# Designing a minibinder against a HugZ family protein

The feature that stands out at this site is a single glutamate on a target helix, a negative charge beside a largely hydrophobic surface. A binder here has to cover the greasy part and still offer that acid a suitable partner.

The target is a HugZ family protein from Cyanophyceae, and the sequence shown may be only one domain of it. The binder is a 70-residue minibinder.

Target sequence: MPSHSTQDALDAYHRFPEKFQSVILATVSDQGVPHSSYAPFVMDSDKNMYILASTLAIHTQDLRTTGKASALFIEDERDSPKIFARTRLTFDCTVTGIERDTPEWTDKVNQLQERHGETVTMIRQLLDFHLLQLTPIGGRFVSSFGKIFDINEDLNTLKPVGRPKPTQ

Starting binder sequence: MDIDIPVDSDSEELLEFIKDALDFAGIDQVERIEIRDGRLHVRPNLSDKDVELLREVLKFMIRFYRRRHR

Predicted complex (target, then binder):
């Protein structure tokens, strides 16, 4: 059974994305050009993230071409007592499209609409918007006291990582 | 190639709705966007094909706003 402090970190990890309405994305083009952006999202119980993305957006082009993203959740600087230990979570993700007007598409778009309101009511009617699923395959969680964890592929196990020492 | 679309009025609320929708969509290849003299003016940084798609998206946004906010 996990120790008390391990369970506390696991609970914090699971609850951390709930603080956010958008996710920061690092994407890369098929030419290796990086791009940073963000997107409003919903998350399911398996930590899959769902976004509606226009073909006009650079991150959509990257996501559909490379099938990869890094997703970042990070506490605002103003809410962090220590700037060098900001609570944060990254997921390494694969990316797939969900076909329009299937039951899964409708369910996730309804959830996006419930969460994000009128903008989704509008953009879901536009055919150049695609529903993309970002599927985590691992990542890293840094707790509020700077403890670093690798996230196992099952997304339910945290493995402590040695705390980096200050460089000279 | 600039986009120029008539609107019903010079509305800051319409402009903010459009900006919010573009931000939601991750569309940031817009160098300038404003409403003046009853027209939405957009200077995109996109290919000609993508400019035409953006124009259609913007027209839809304006129609949607009109129906929901009148």
């Amino acid at each position: 059974m996990p120790s008390h402090s391990t369970q506390d970190a696991l609970d914090a990890y699971h609850r951390f994305p709930e603080k956010f309405q958008s996710v920061i994305l690092a994407t890369v083009s098929d030419q290796g050009v990086p791009h940073s952006s963000y997107a409003p999202f919903v998350m399911d119980s398996d930590k899959n993230m769902y976004i509606l993305a226009s073909t006009l957006a650079i991150h959509t082009q990257d996501l559909r071409t490379t099938g990869k993203a890094s997703a970042l959740f990070i506490e605002d600087e103003r809410d962090s007592p220590k700037i060098f230990a900001r609570t944060r979570l990254t997921f390494d993700c694969t990316v797939t499209g969900i076909e329009r007007d299937t039951p899964e598409w409708t369910d996730k778009v309804n959830q996006l609409q419930e969460r994000h309101g009128e903008t989704v009511t509008m953009i879901r009617q536009l055919l150049d918007f695609h529903l993309l699923q970002l599927t985590p395959i691992g990542g890293r969680f840094v707790s509020s006291f700077g403890k670093i964890f690798d996230i196992n592929e099952d997304l339910n196990t945290l493995k402590p990582v040695g705390r980096p020492k200050p460089t000279q | 190639m600039d986009i120029d679309i008539p609107v019903d009025s010079d509305s800051e609320e319409l402009l903010e709705f459009i900006k919010d929708a573009l931000d939601f969509a991750g569309i940031d290849q817009v160098e300038r966007i404003e409403i003046r003299d009853g027209r939405l003016h957009v200077r995109p940084n996109l290919s000609d094909k993508d400019v035409e798609l953006l124009r259609e998206v913007l027209k839809f946004m304006i129609r949607f706003y009109r129906r929901r906010h009148r």

The glutamate is E118. Around it lie M122 and I123 on the same stretch of helix, the strand residues P40, L52, S54 and F129, and the loop residues L56, L126 and D128. The starting binder met this surface with two helices and the loop after the first. F17 and F24 on helix 1 and F60, M61 and F64 on helix 2 supplied most of the hydrophobic cover. R68, near the end of helix 2, formed a salt bridge with target E118, and the side chain of Q29 hydrogen-bonded to the backbone of target L56.

Structures and outcomes alike were computed by a structure prediction model, and none has been checked by experiment. Each variant below was compared with the parent sequence, meaning the best design up to that point.

## 1. F17->L and A25->M

When F17->L and A25->M were introduced together into the parent sequence, predicted binding to the target weakened. Both positions are on helix 1. F17 had lain against target E118 and M122, and L17 kept only M122. A25 had touched target F129; M25 instead reached S54, I123 and L126, and its backbone hydrogen-bonded to the backbone of S54. The added contacts did not bring a better prediction, perhaps because the long methionine was too bulky for this spot. Neither mutation was carried forward.

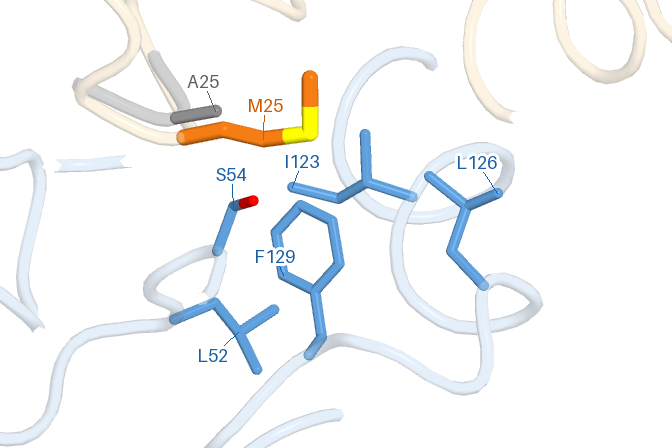
Close-up of A25->M, with the old side chain in gray, the new one in orange and target residues L52, S54, I123, L126 and F129 in blue. Dashes in these pictures mark polar contacts in a single prediction; a bond that most other predictions lack is treated as absent in the text.

## 2. F17->L and F64->Y

As long as F17->L and F64->Y were both included, the binder was predicted to outbind the parent sequence. L17 again touched only target M122. On helix 2, F64 had covered target E118, T121 and M122; Y64 stayed against E118 and M122 and added a hydrogen bond to E118. Tyrosine keeps an aromatic ring and adds a hydroxyl, which plausibly suits a spot where an acid sits beside a methionine. F17->L was also in the previous variant, so the contrast between the two lies in their other mutations. L17 and Y64 both entered the parent sequence.

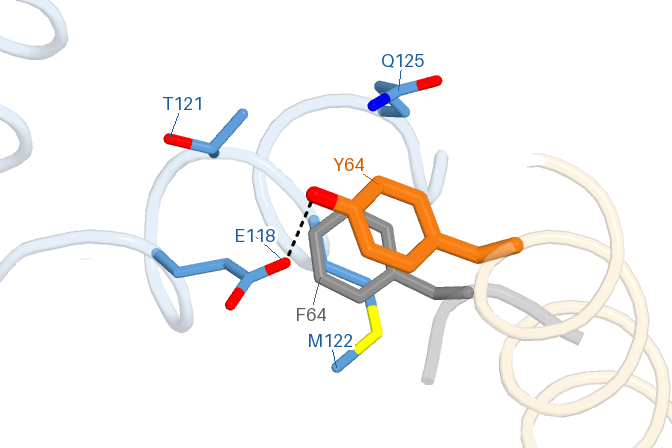
Close-up of F64->Y, with target residues E118, T121, M122 and Q125.

## 3. A25->G, E31->D and V57->I

Against the parent sequence, the combination of A25->G, E31->D and V57->I likely won on binding, by the model's prediction. G25 gave up the alanine's contact with target F129, while its backbone gained a hydrogen bond to the backbone of target S54. On helix 2, V57 had touched target L126, and the larger I57 reached D128 as well. Position 31, on a binder strand, had no lasting contact with the target before or after. Glycine's lack of a side chain may have let the helix sit closer here, but the three changes were not separated. All three were carried forward.

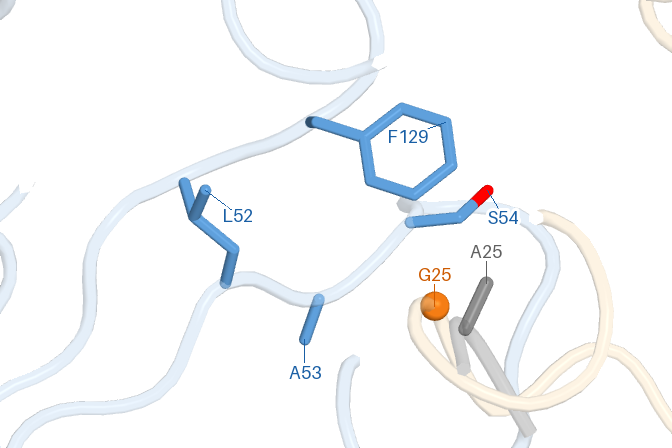
Close-up of A25->G, with target residues L52, A53, S54 and F129.

## 4. G25->A and Y64->W

In simulations of the complex with the target, the variant with G25->A and Y64->W was predicted to bind less favorably than the parent sequence. A25 regained contact with target F129 but lost the backbone hydrogen bond to S54. W64 still covered target E118 and M122, without tyrosine's hydrogen bond to E118. Each mutation thus cost a polar contact, which may explain the drop, though their shares cannot be told apart. The parent sequence kept G25 and Y64.

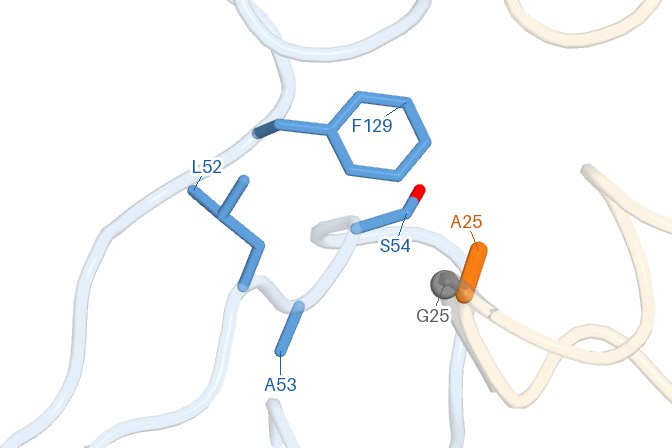
Close-up of G25->A, with target residues L52, A53, S54 and F129.

## 5. I27->L, I57->R and R68->K

When introduced into this binder together, I27->L, I57->R and R68->K were predicted to impair binding to the target severely. L27, in the loop after helix 1, kept target L56 but lost S54, and nearby Q29 lost its hydrogen bond to the L56 backbone. R57 gained a salt bridge with target D128, and K68 preserved the one with E118. Charge pairing was therefore not lacking; the likelier cost was the disturbed fit around L56. None of the three was kept.

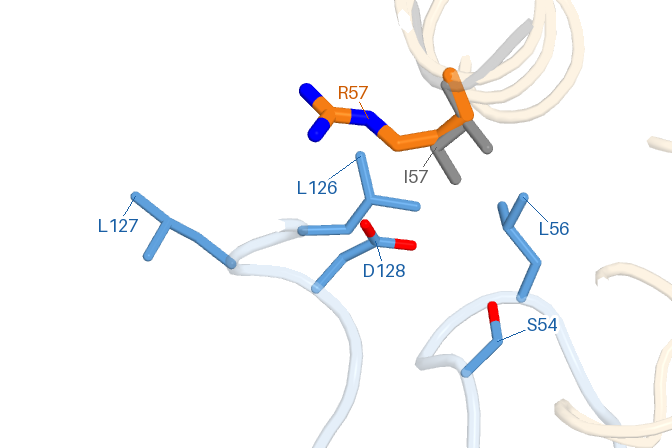
Close-up of I57->R, with target residues S54, L56, L126, L127 and D128.

## 6. D20->E, G25->R and Y64->V

The affinity of the variant with D20->E, G25->R and Y64->V probably sank far below that of the parent sequence, according to the model. In the parent, D20 made slight contact with target T119, the backbone of G25 bonded to S54, and Y64 held E118 and M122. The model could not place this variant on the target with any certainty, so its new contacts cannot be read. A long charged side chain at 25 and the loss of the ring and hydroxyl at 64 are both plausible causes. All three mutations were dropped.

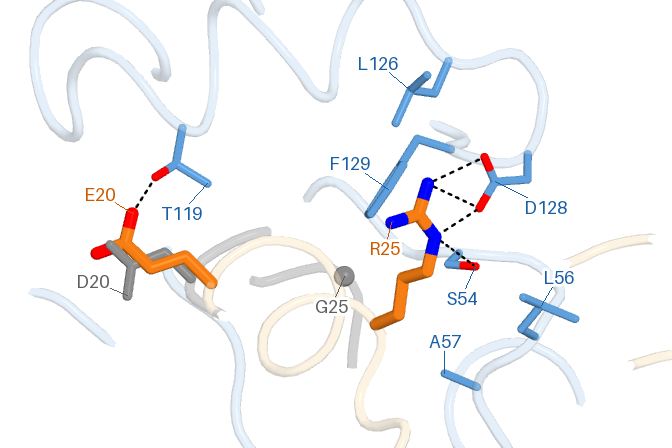
Close-up of G25->R and D20->E, with target residues S54, L56, A57, T119, L126, D128 and F129.

## 7. L17->R and A21->M

When L17->R and A21->M were introduced into the parent sequence, predicted binding to the target weakened. L17 had rested on target M122, and R17 settled on nothing there. One helical turn along, A21 had only grazed the target, whereas M21 lay firmly against M122, I123 and F129. A charged arginine is a poor substitute for leucine beside a methionine, and that loss may have outweighed the new contacts of M21. L17 and A21 stayed.

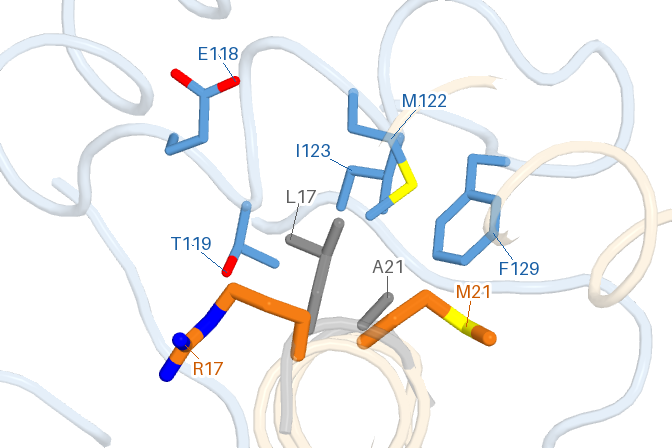
Close-up of A21->M and L17->R, with target residues E118, T119, M122, I123 and F129.

## 8. L17->G and L54->P

As long as L17->G and L54->P were included, the binder was predicted to underperform the parent sequence by a wide margin. G17 had almost nothing left to offer target M122. P54, on helix 2, still touched target L56, but D50 no longer did, and Q29 lost its hydrogen bond to the L56 backbone. Proline commonly disrupts helices, so a disturbed helix 2 is a reasonable suspect, though the pair was not separated. Neither mutation was carried forward.

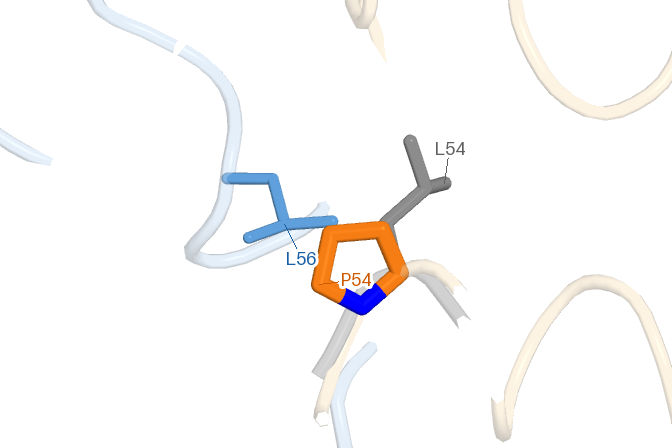
Close-up of L54->P, with target residue L56.

## 9. F60->L and M61->W

Against the parent sequence, F60->L with M61->W likely lost on binding, and the predicted loss was large. F60, on helix 2, had covered target M122, Q125 and L126; L60 kept only L126. W61 held M122 and added L126 and F129. Meanwhile Y64 lost both its hydrogen bond to and its contact with target E118, touching Q125 instead. The bulky tryptophan may have displaced its neighbors. F60 and M61 remained in the parent sequence.

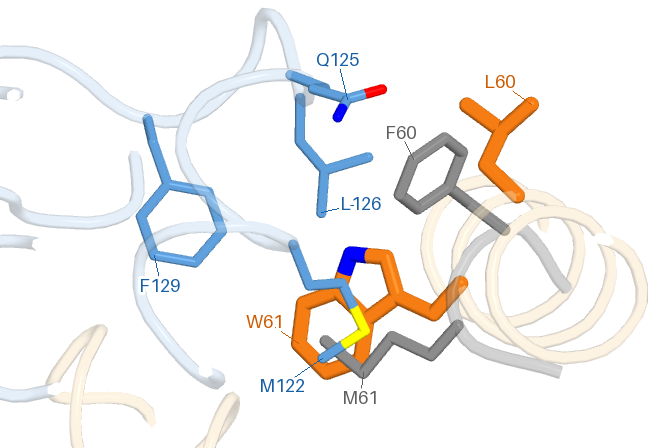
Close-up of M61->W and F60->L, with target residues M122, Q125, L126 and F129.

## 10. S47->N and I57->Y

In simulations of the complex with the target, the variant with S47->N and I57->Y was predicted to bind less favorably than the parent sequence. Position 47, in a binder loop, had no lasting target contact either way. I57 had touched target L126 and D128; Y57 kept both, added S54, L56 and F129, and formed a hydrogen bond to S54. The contacts grew while the prediction fell, so they do not explain the result. I57 and S47 were retained.

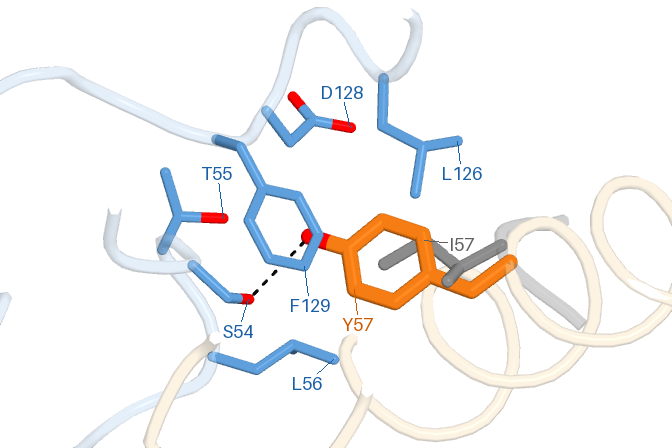
Close-up of I57->Y, with target residues S54, T55, L56, L126, D128 and F129.

## 11. D23->N and I27->Y

When introduced into this binder, D23->N and I27->Y together were predicted to impair binding to the target. D23, on helix 1, had lightly touched target Y38, and N23 did not. I27 had sat against target S54 and L56; Y27 kept L56 alone, and Q29 again lost its hydrogen bond to the L56 backbone. As with leucine at 27, the fit near L56 seems to have suffered. Both original residues stayed.

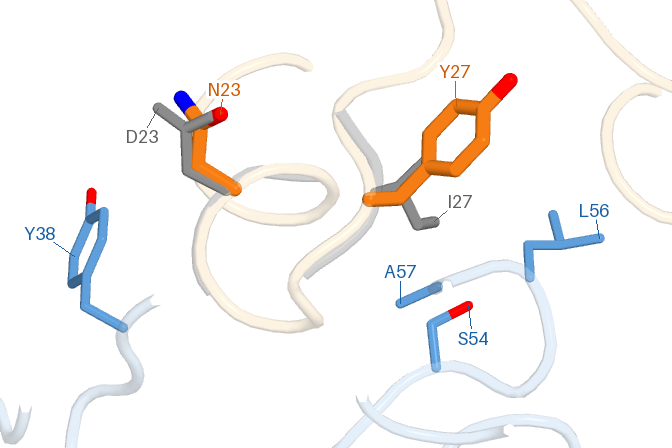
Close-up of I27->Y and D23->N, with target residues Y38, S54, L56 and A57.

## 12. G25->F and Q29->N

The affinity of the variant with G25->F and Q29->N probably sank far below that of the parent sequence, as modelled. F25 spread over target L52, T119, I123 and F129 but lost the backbone hydrogen bond to S54. N29 only skimmed target L56 and I58, without the hydrogen bond Q29 had made to the L56 backbone. Asparagine is one carbon shorter than glutamine, which may have left it out of reach. G25 and Q29 were kept.

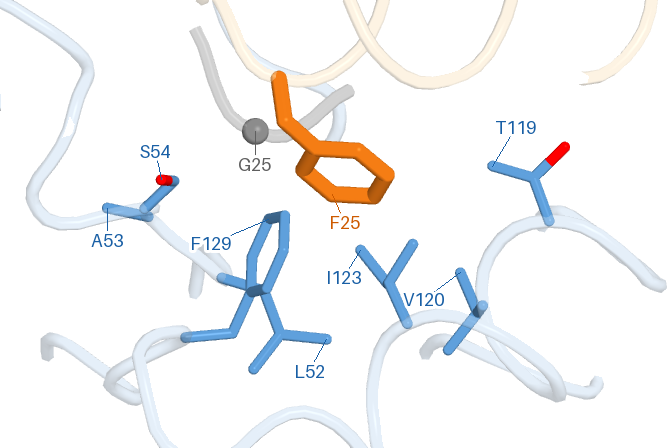
Close-up of G25->F, with target residues L52, A53, S54, T119, V120, I123 and F129.

## 13. F24->W and R68->A

When F24->W and R68->A were introduced into the parent sequence, predicted binding to the target weakened greatly. F24 had filled the space among target P40, H116, T119, V120 and I123; W24 kept all five and added L52 and L112. A68 lost the salt bridge with target E118, and Y64 lost its hydrogen bond to the same residue. The acid was left without its polar partners, a likely contributor, although the larger ring at 24 may also have fitted poorly. Neither mutation was carried forward.

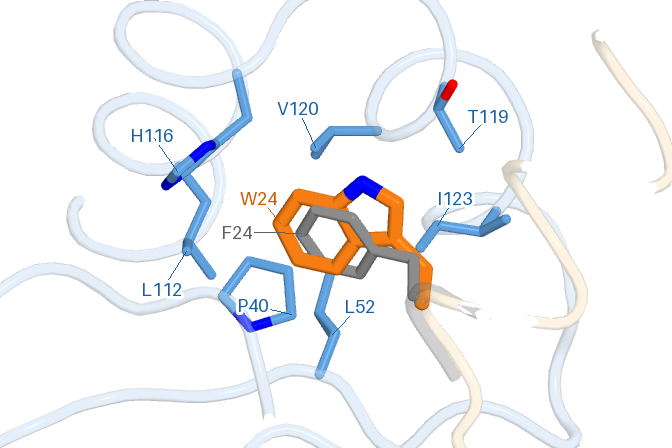
Close-up of F24->W, with target residues P40, L52, L112, H116, T119, V120 and I123.

## 14. A21->G and R68->N

As long as A21->G and R68->N were included, the binder was predicted to outbind the parent sequence. G21 still only brushed target T119, M122, I123 and F129, much as A21 had. N68 gave up the salt bridge with target E118 and kept just a faint contact, but the neighboring H69 gained a hydrogen bond to that glutamate. E118 thus kept a polar partner, which may be why losing the arginine was tolerated. Which mutation mattered more is unknown, and both entered the parent sequence.

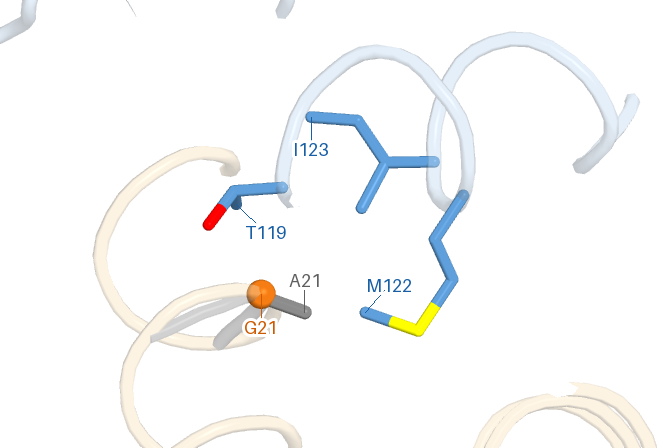
Close-up of A21->G, with target residues T119, M122 and I123.

## 15. G25->Q and F60->I

Against the parent sequence, G25->Q with F60->I likely lost on binding, again by a wide predicted margin. Q25 kept the backbone hydrogen bond to target S54, and its side chain touched S54 and I123. I60 held only L126, where F60 had also covered M122 and Q125. Replacing a broad aromatic ring with a smaller side chain probably exposed part of that surface, and the added bulk at 25 may have hurt too. G25 and F60 stayed.

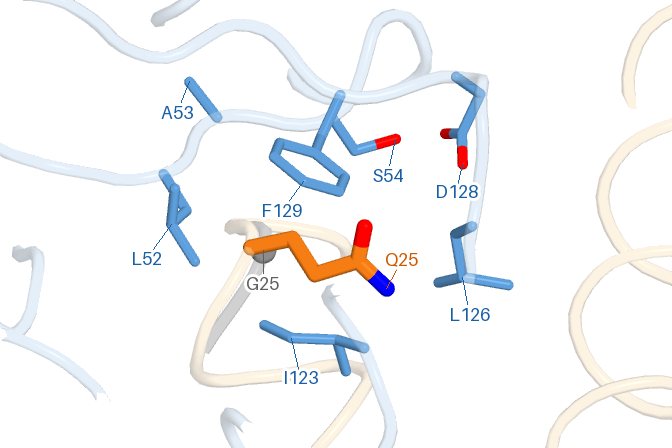
Close-up of G25->Q, with target residues L52, A53, S54, I123, L126, D128 and F129.

## 16. I5->V and G38->K

In simulations of the complex with the target, the variant with I5->V and G38->K was predicted to bind about as favorably as the parent sequence. Position 5 is on the first binder strand and position 38 in a loop, and neither had lasting contact with the target before or after. That distance probably explains the small effect. The parent sequence was left unchanged.

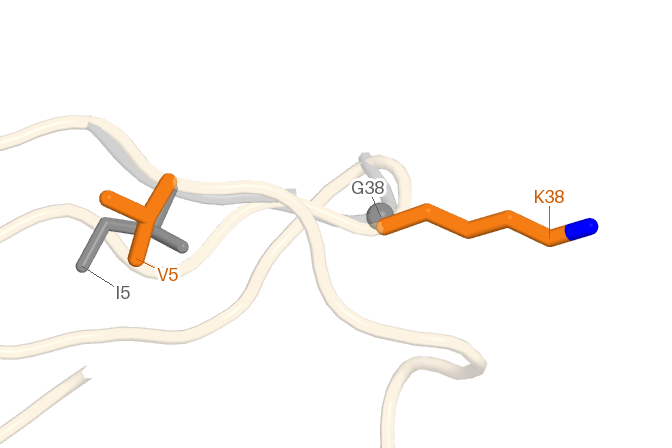
Close-up of I5->V and G38->K, with no target residue near enough to be drawn.

## The best design

The best design overall was the one from variant 14, carrying F17->L, A21->G, A25->G, E31->D, V57->I, F64->Y and R68->N. It was predicted to bind far better than the starting binder, and its modelled interface was confident.

Final binder sequence: MDIDIPVDSDSEELLELIKDGLDFGGIDQVDRIEIRDGRLHVRPNLSDKDVELLREILKFMIRYYRRNHR

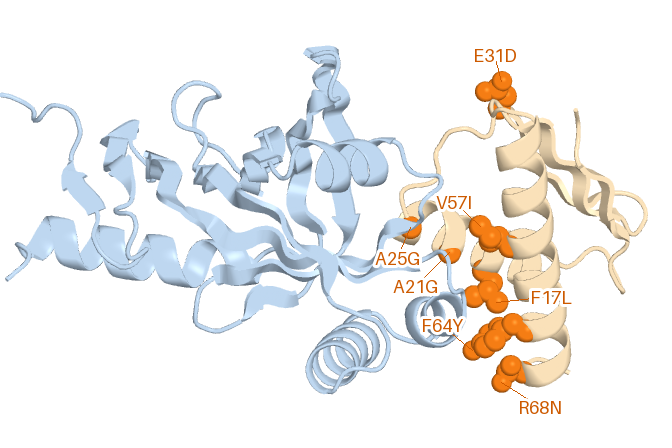
The whole final complex, with the target in pale blue, the binder in pale orange and the side chains that differ from the start as orange spheres.

## What this target wants from a binder

The predictions favored a hydrophobic core with a few well-placed polar contacts. F24 and F60 carried much of that core, and replacing either, with a larger ring at 24 or a smaller aliphatic at 60, came with a large predicted loss. Leucine at 17 was preferable to arginine or glycine beside target M122, and isoleucine at 27 to leucine or tyrosine near L56. Isoleucine also looked best at 57, where neither added charge nor an aromatic ring helped.

Position 25 gave the most consistent signal. Alanine, methionine, arginine, phenylalanine and glutamine all appeared in losing variants, and glycine in a winning one. Position 21 leaned the same way, with glycine favored and methionine not. Helix 1 seems to want little bulk at either place.

Two polar features deserve protection. Every variant that lost the hydrogen bond from Q29 to the L56 backbone was predicted to be worse. Target E118 was best served by tyrosine at 64, with H69 nearby; a salt bridge from position 68 was not essential.

Most mutations were tested in company, so these preferences are tendencies rather than isolated effects. The broader lesson is that more contacts did not reliably mean better predicted binding: fit at the small positions and the polar contacts to L56 and E118 are what the predictions favor keeping.